# Designing a minibinder for an Enterococcus flavodoxin-like protein

The target is a flavodoxin-like domain-containing protein from Enterococcus.

Target sequence: MKTAIIYATKYGATKKVAEKLATMIPKATVLPLAFVHADVLEDYQNIIIGSPITAGMVDKELKAFVGNYQEKLKQHNVGLFLCGLQPEQASEVFVENFSAELLTHATVKAFVGGIYDPTQCSFFSKLVMKKVAGLTTYTNQLDEDKINEIAAQFS

Starting binder: SAEELVASLSSATAQKMLRAVNEWEERENAQVIGFRQDDSGEYVFTFIYPDGSEEPGYYRDDGLVRN

The two are predicted to dock like this:
Amino acid sequence: MKTAIIYATKYGATKKVAEKLATMIPKATVLPLAFVHADVLEDYQNIIIGSPITAGMVDKELKAFVGNYQEKLKQHNVGLFLCGLQPEQASEVFVENFSAELLTHATVKAFVGGIYDPTQCSFFSKLVMKKVAGLTTYTNQLDEDKINEIAAQFS
Amino acid sequence: SAEELVASLSSATAQKMLRAVNEWEERENAQVIGFRQDDSGEYVFTFIYPDGSEEPGYYRDDGLVRN
């Protein structure tokens, strides 16, 4: 079975997760959301969709894509993953940003952690991250166990 | 200073402000370069745009507006 791994990314962590999943899932293709057309979904049996969380929100274009193609996506095996630095809020972000129909359909819904890279952040973002999370330096908090769980579902 | 202002905010307010700034930067193709409280007590961000102009954005009702 062929798998598409569709992602949006702001700072690159979601792309890194998508690429890592592709090394573990047979016949997987990594597709940035910008390159995805409705016709391309028909080439795959499995669709994995990944987004960063920014201030409690899923990527706006990815949220619109999922909403626009919900009925098509339900014709596939679907997995969802979110990247972020606040794991305690992940379940609320799923419920607030995806429809109940899609969440019920998806075979995996996982928060896989994230990467903080202050060299890619505005001065204001760095001040907020210091206050809220105590982070001031590059920090890799990717959850390898959760990433492996996603890959196992589609292997 | 901007650091002192952020330290005085609740974590919830700081996160809402960051969301508003990120949305503005994406929508307006701008970069935040300043954060201050003006004489009226409003929180004000300074943005730089691709043409090199610098303009304020005012934090109101959990969003940013021009004034």

All structures and binding outcomes here are computed, not measured.

## Trial 1: A to L at position 14, Q to Y at 15, N to M at 22, F to L at 35

The binder's A14 touches target V128 and K131, and its Q15 meets target V132. Binder N22 grazes target K10 and T54, while F35 rests against target F123 and F124.

When you put these swaps into the binder, predicted affinity rises. This design becomes the parent, the base for further swaps.

Y15 adds target A55, Q89 and V128, and M22 settles against target K10 and T54. L14 keeps the same partners, and L35 retains only target F124. The larger helix side chains probably bury more surface, though no single swap can take the credit.

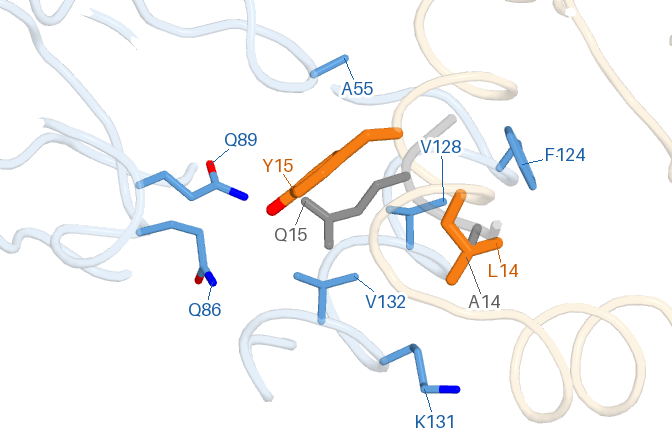
Q to Y at 15 and A to L at 14 (old side chains gray, new orange), with target residues including A55, V128 and V132 in blue. Here and below, any dashes link polar atoms that lie close in one sampled model; the description keeps to bonds found in a majority of the models.

## Trial 2: L to E at position 14, Y to W at 15, M to I at 17, V to S at 32

Binder L14 and Y15 share target V128, while M17 touches target F124 and V32 meets target F123.

After these swaps, the binder shows a large predicted loss in affinity relative to the parent.

E14 forms a salt bridge with target K131, and S32 hydrogen-bonds along target S122 to F124, but positions 14 and 15 both release target V128. New polar bonds apparently fail to repay the lost hydrophobic contact.

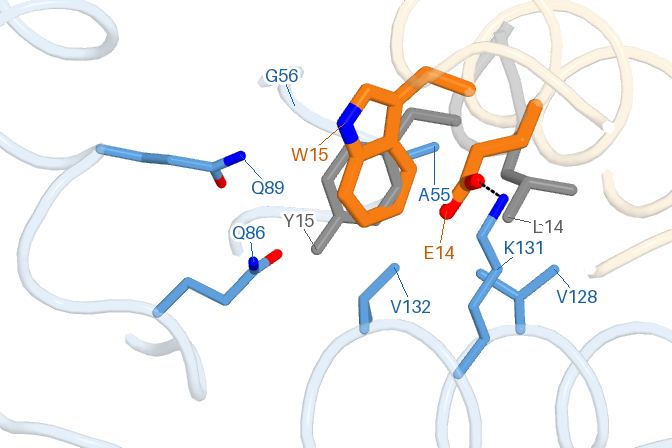
Y to W at 15 and L to E at 14, near target A55, V128 and K131.

## Trial 3: A to E at position 2, S to A at 11, Y to F at 15, L to P at 35

Binder A2, S11 and L35 touch target F123, V132 and F124 respectively, and Y15 reaches as far as target Q89.

Applied to this binder, these swaps are predicted to be detrimental to binding.

F15, lacking the hydroxyl, loses target Q89, and A11 only skims target V132. Proline may also distort the binder's first strand.

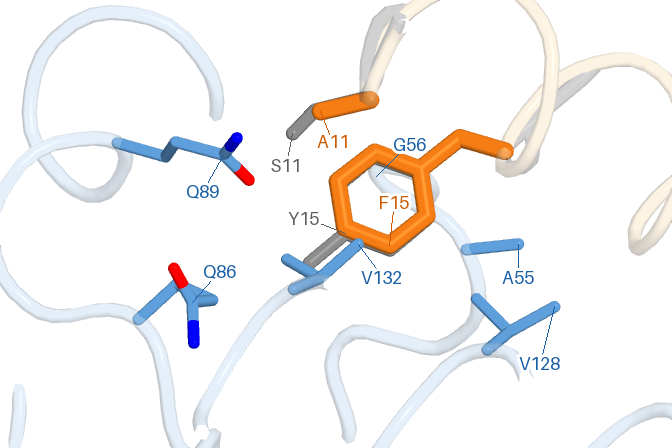
Y to F at 15 and S to A at 11, near target Q89 and V132.

## Trial 4: S to M at position 8, L to E at 9, M to F at 17, E to Q at 25

The backbone of binder L9 hydrogen-bonds to target K131, which binder S8 brushes. M17 touches target F124, and E25 grazes target S122.

With these swaps in place, predicted affinity falls sharply.

No reliable bound arrangement emerges, so contacts cannot explain the result. A charge at 9 or a ring at 17 might upset the binder's fold.

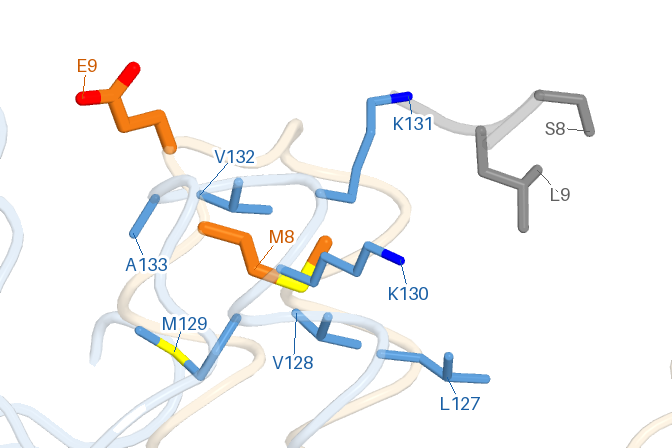
L to E at 9 and S to M at 8, overlaid on the parent's pose near target K131.

## Trial 5: R to I at position 19, E to W at 23, E to K at 25, F to I at 45

Binder R19 lies against target A55 and M57 and hydrogen-bonds to the A55 backbone. F45 touches target F124, while E23 and E25 skim target K60 and S122.

After these swaps, modelled affinity is far below the parent's.

W23 gains target M57 and K60, but I19 cannot make the hydrogen bond and I45 falls short of target F124. Either loss could outweigh the gain.

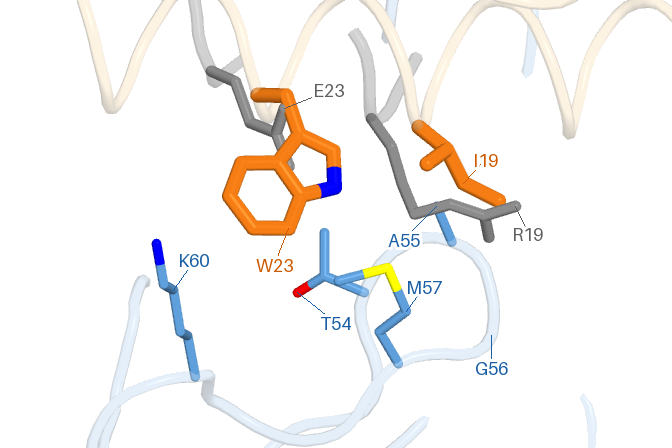
R to I at 19 and E to W at 23, near target A55, M57 and K60.

## Trial 6: A to V at position 2, E to D at 3, R to K at 19, E to V at 25

Binder E3 touches target L127 and forms a salt bridge with target K130. A2, R19 and E25 lie by target F123, A55 and S122 respectively.

These swaps are predicted to be highly detrimental to binding.

The shorter D3 loses the salt bridge, K19 keeps only target M57, and the binder's first helix loosens its hold. Preserving charge seems insufficient when reach and shape change.

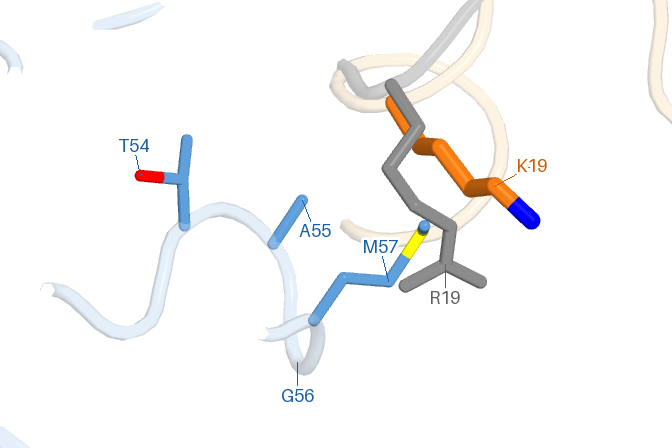
R to K at 19, near target A55 and M57.

## Trial 7: R to Y at position 19, E to K at 23, I to V at 33, F to V at 45

Binder R19 bonds to target A55 and F45 meets target F124. E23 and I33 only brush target K60 and F123.

When you make these swaps, predicted affinity drops steeply.

Y19 touches target A55 and M57 without the hydrogen bond, and binder Y15 and L18 slip off A55. V45 loses target F124. Arginine may help hold the whole helix against this target loop.

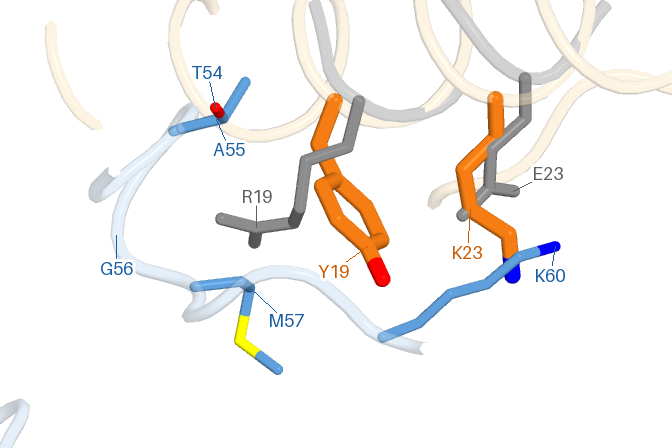
R to Y at 19 and E to K at 23, near target A55, M57 and K60.

## Trial 8: S to M at position 11, Y to M at 15, M to V at 17, F to I at 45

Binder S11 and Y15 share target V132, while M17 and F45 share target F124.

After these swaps, the binder shows a large computed loss in affinity.

M11 and V17 keep their partners, but M15 retains only target A55 and I45 disengages. Both aromatic rings probably fill space their replacements cannot.

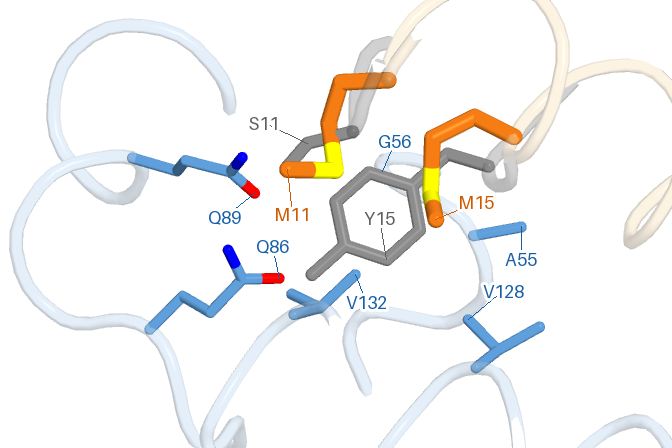
Y to M at 15 and S to M at 11, near target A55, V128 and V132.

## Trial 9: A to S at position 7, S to T at 11, T to E at 13, I to V at 48

The backbone of binder A7 bonds to target K131, and S11 touches target V132. Binder T13 and I48 make no lasting target contact.

Together, these swaps are predicted to be beneficial for binding, and all four carry forward into the new parent.

S7 and T11 keep those interactions, and Y15 now touches target G56. Threonine's extra methyl may suit target V132, but the contacts explain little of the gain.

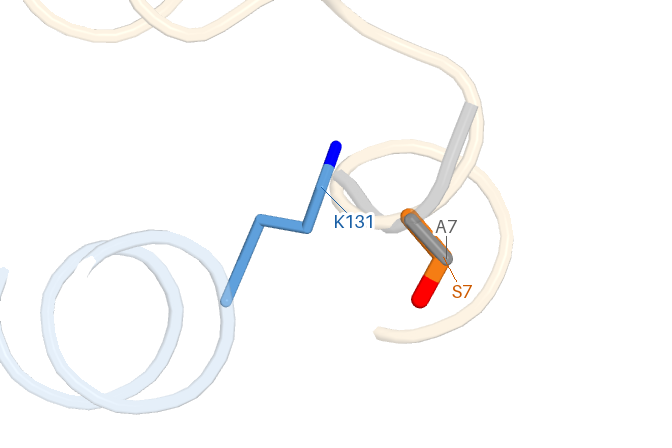
A to S at 7, near target K131.

## Trial 10: E to V at position 3, Y to W at 15, G to V at 34, L to W at 35

Binder E3 pairs with target K130, and Y15 spans target A55, G56, V128 and V132. G34 skims target F123, and L35 meets target F124.

When you introduce these swaps, predicted affinity falls a long way.

W35 adds target F123, but V3 leaves the interface and W15 misses target G56. Losing the salt bridge plausibly hurts, as may the added bulk.

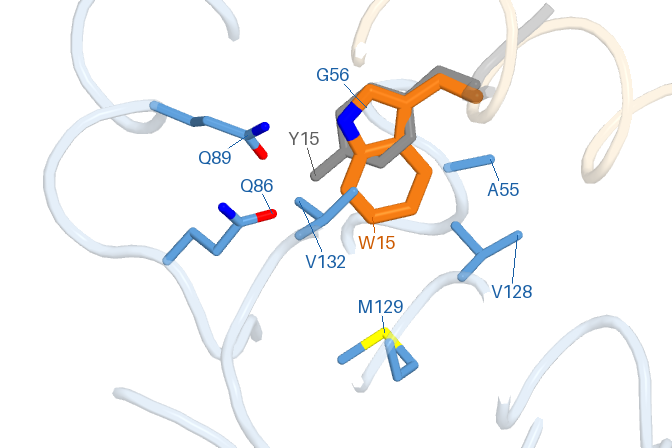
Y to W at 15, near target A55, G56, V128 and V132.

## Trial 11: L to F at position 9, Y to K at 15, V to I at 32, I to K at 33

Binder L9 bonds to target K131, Y15 bridges the target's A55 loop and V128 helix, and V32 and I33 graze target F123.

After these swaps, expected affinity is lower than the parent's.

F9 keeps the backbone bond, and I32 engages target F123 and F124. K15 abandons tyrosine's partners to hydrogen-bond with target Q86 and Q89, probably a poor trade for covering a nonpolar patch.

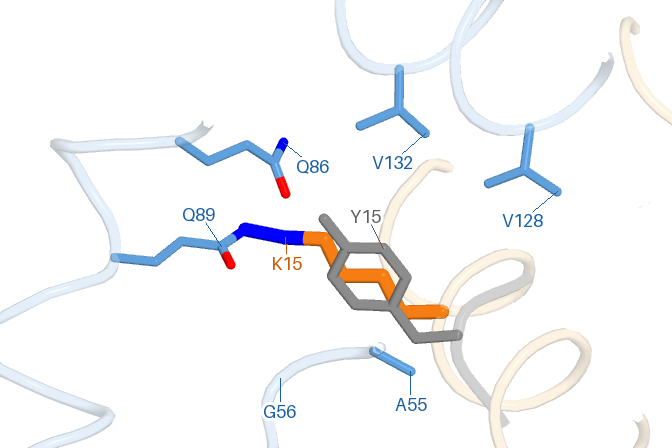
Y to K at 15, near target Q86, Q89 and V128.

## Trial 12: Y to Q at position 15, V to M at 32, I to L at 33, F to L at 45

Binder Y15 covers target V128 and V132, V32 and I33 skim target F123, and F45 touches target F124.

Applied to the parent, these swaps are predicted to weaken binding.

M32 engages target F123 and F124, but Q15 keeps only target A55, and positions 35 and 45 lose target F124. Even leucine appears too short at 45.

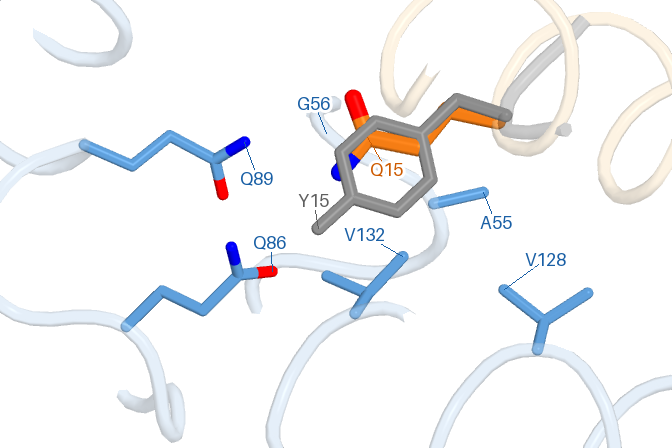
Y to Q at 15, near target A55, V128 and V132.

## Trial 13: E to I at position 3, L to Q at 9, Y to I at 15, R to V at 19

Binder E3, L9 and R19 make polar links to target K130, K131 and A55 respectively, while Y15 spans the target's loop and helix.

With these swaps in the binder, predicted affinity plunges.

Q9 keeps its backbone bond, but the other two links vanish and I15 scarcely reaches target A55. The short, branched replacements probably cannot cross these gaps.

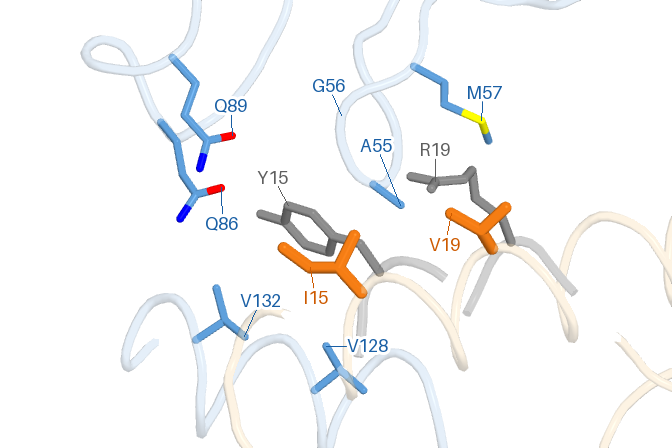
Y to I at 15 and R to V at 19, near target A55, M57 and V128.

## Trial 14: V to L at position 6, S to D at 7, M to V at 17, V to F at 32

Binder V6 touches target F124, L127 and K131, and S7 bonds to that lysine. M17 meets target F124, which binder V32 grazes.

After these swaps, the binder shows a predicted loss in affinity.

F32 engages target F123, F124 and L127, yet binder positions 6, 7 and 9 lose their grip on target K131. Extra bulk may nudge the first helix aside.

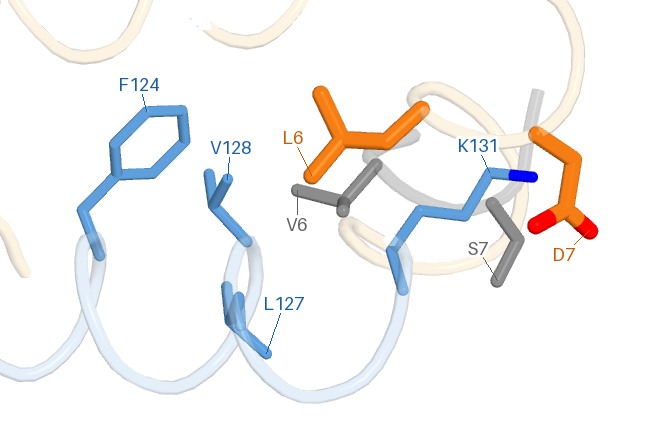
V to L at 6 and S to D at 7, near target F124, L127 and K131.

## Trial 15: A to K at position 2, L to Q at 14, G to E at 34, L to T at 35

Binder A2 and, faintly, G34 touch target F123. L14 meets target V128 and K131, and L35 meets target F124.

These swaps are predicted to be severely detrimental to binding.

There is no dependable model of the complex to read contacts from. Polar side chains probably suit this greasy target helix poorly.

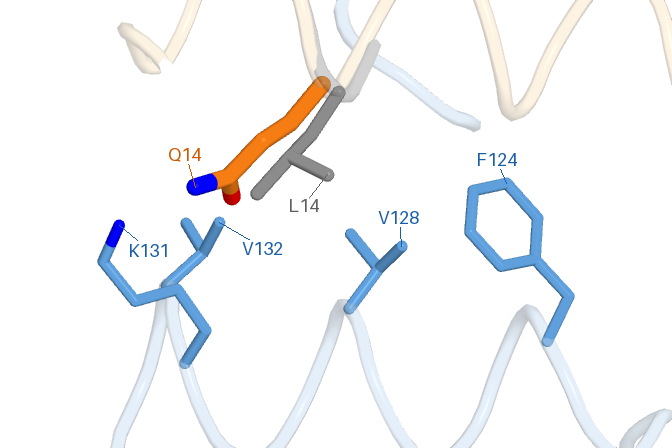
L to Q at 14, overlaid on the parent's pose near target V128 and K131.

## Trial 16: S to T at position 10, L to F at 35, Q to E at 37, V to E at 48

Of these binder residues, only L35 consistently touches the target, at F124.

When you make these swaps, predicted affinity roughly holds, and the parent stays.

F35 keeps that contact and the others remain uninvolved, suggesting that either leucine or phenylalanine fits here.

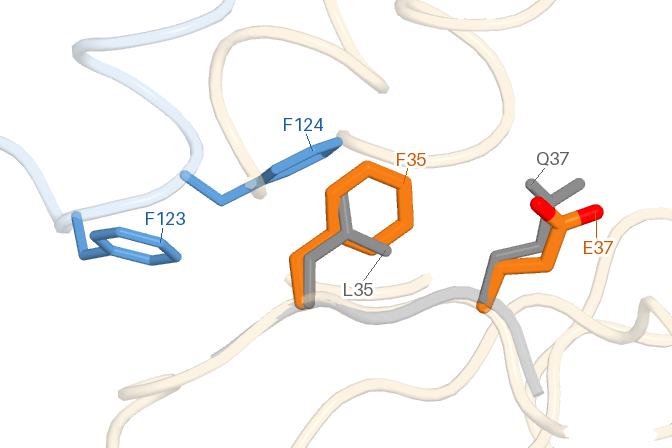
L to F at 35 and Q to E at 37, with target F123 and F124.

## Trial 17: S to D at position 7, I to T at 33, P to E at 50, D to G at 62

Binder S7 bonds to target K131, and I33 brushes target F123. Binder loop residues P50 and D62 have no stable target partner.

After these swaps, modelled affinity is about level with the parent's, and they are not kept.

D7 retains the bond this time, probably because it runs through the backbone. Aspartate alone is therefore unlikely to explain trial 14.

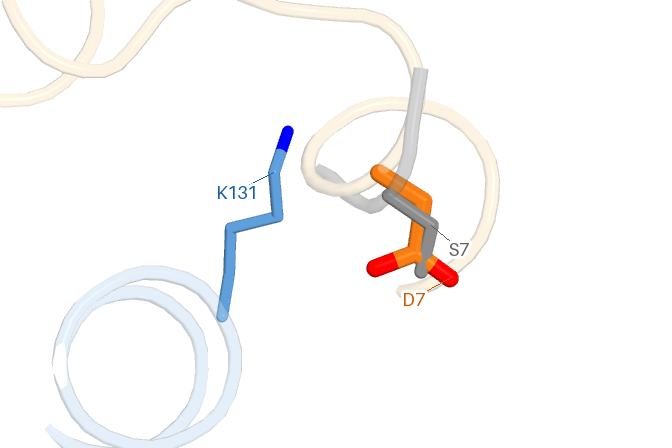
S to D at 7, near target K131.

## What this target wants from a binder

The best design combines the swaps of trials 1 and 9, and is predicted to bind far better than the start.

Final binder: SAEELVSSLSTAELYKMLRAVMEWEERENAQVIGLRQDDSGEYVFTFVYPDGSEEPGYYRDDGLVRN

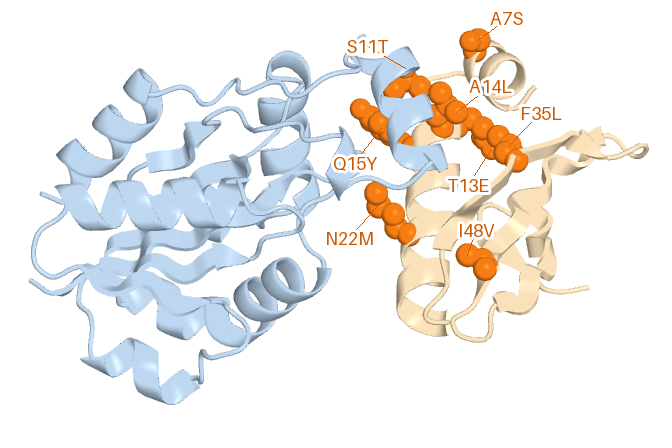
The final complex, with the target pale blue, the binder pale orange and side chains changed from the start as orange spheres.

The predictions favor a hydrophobic cradle for the target helix bearing F124 and V128, built from binder V6, L14, M17, L18, V21, F45 and either L or F at 35. They favor tyrosine at 15 to bridge that helix and the target's A55 loop, with binder M22 resting against target K10 and T54.

The favored polar links run from binder R19 to the target's A55 backbone, from binder E3 to target K130, and from the binder backbone at 7 and 9 to target K131. Peripheral binder positions such as 10, 37, 50 and 62 appear tolerant.

The predictions discourage replacing binder E3, Y15 or R19, shrinking F45, or making position 14 polar. Because swaps always came in groups, each of these preferences is an inference.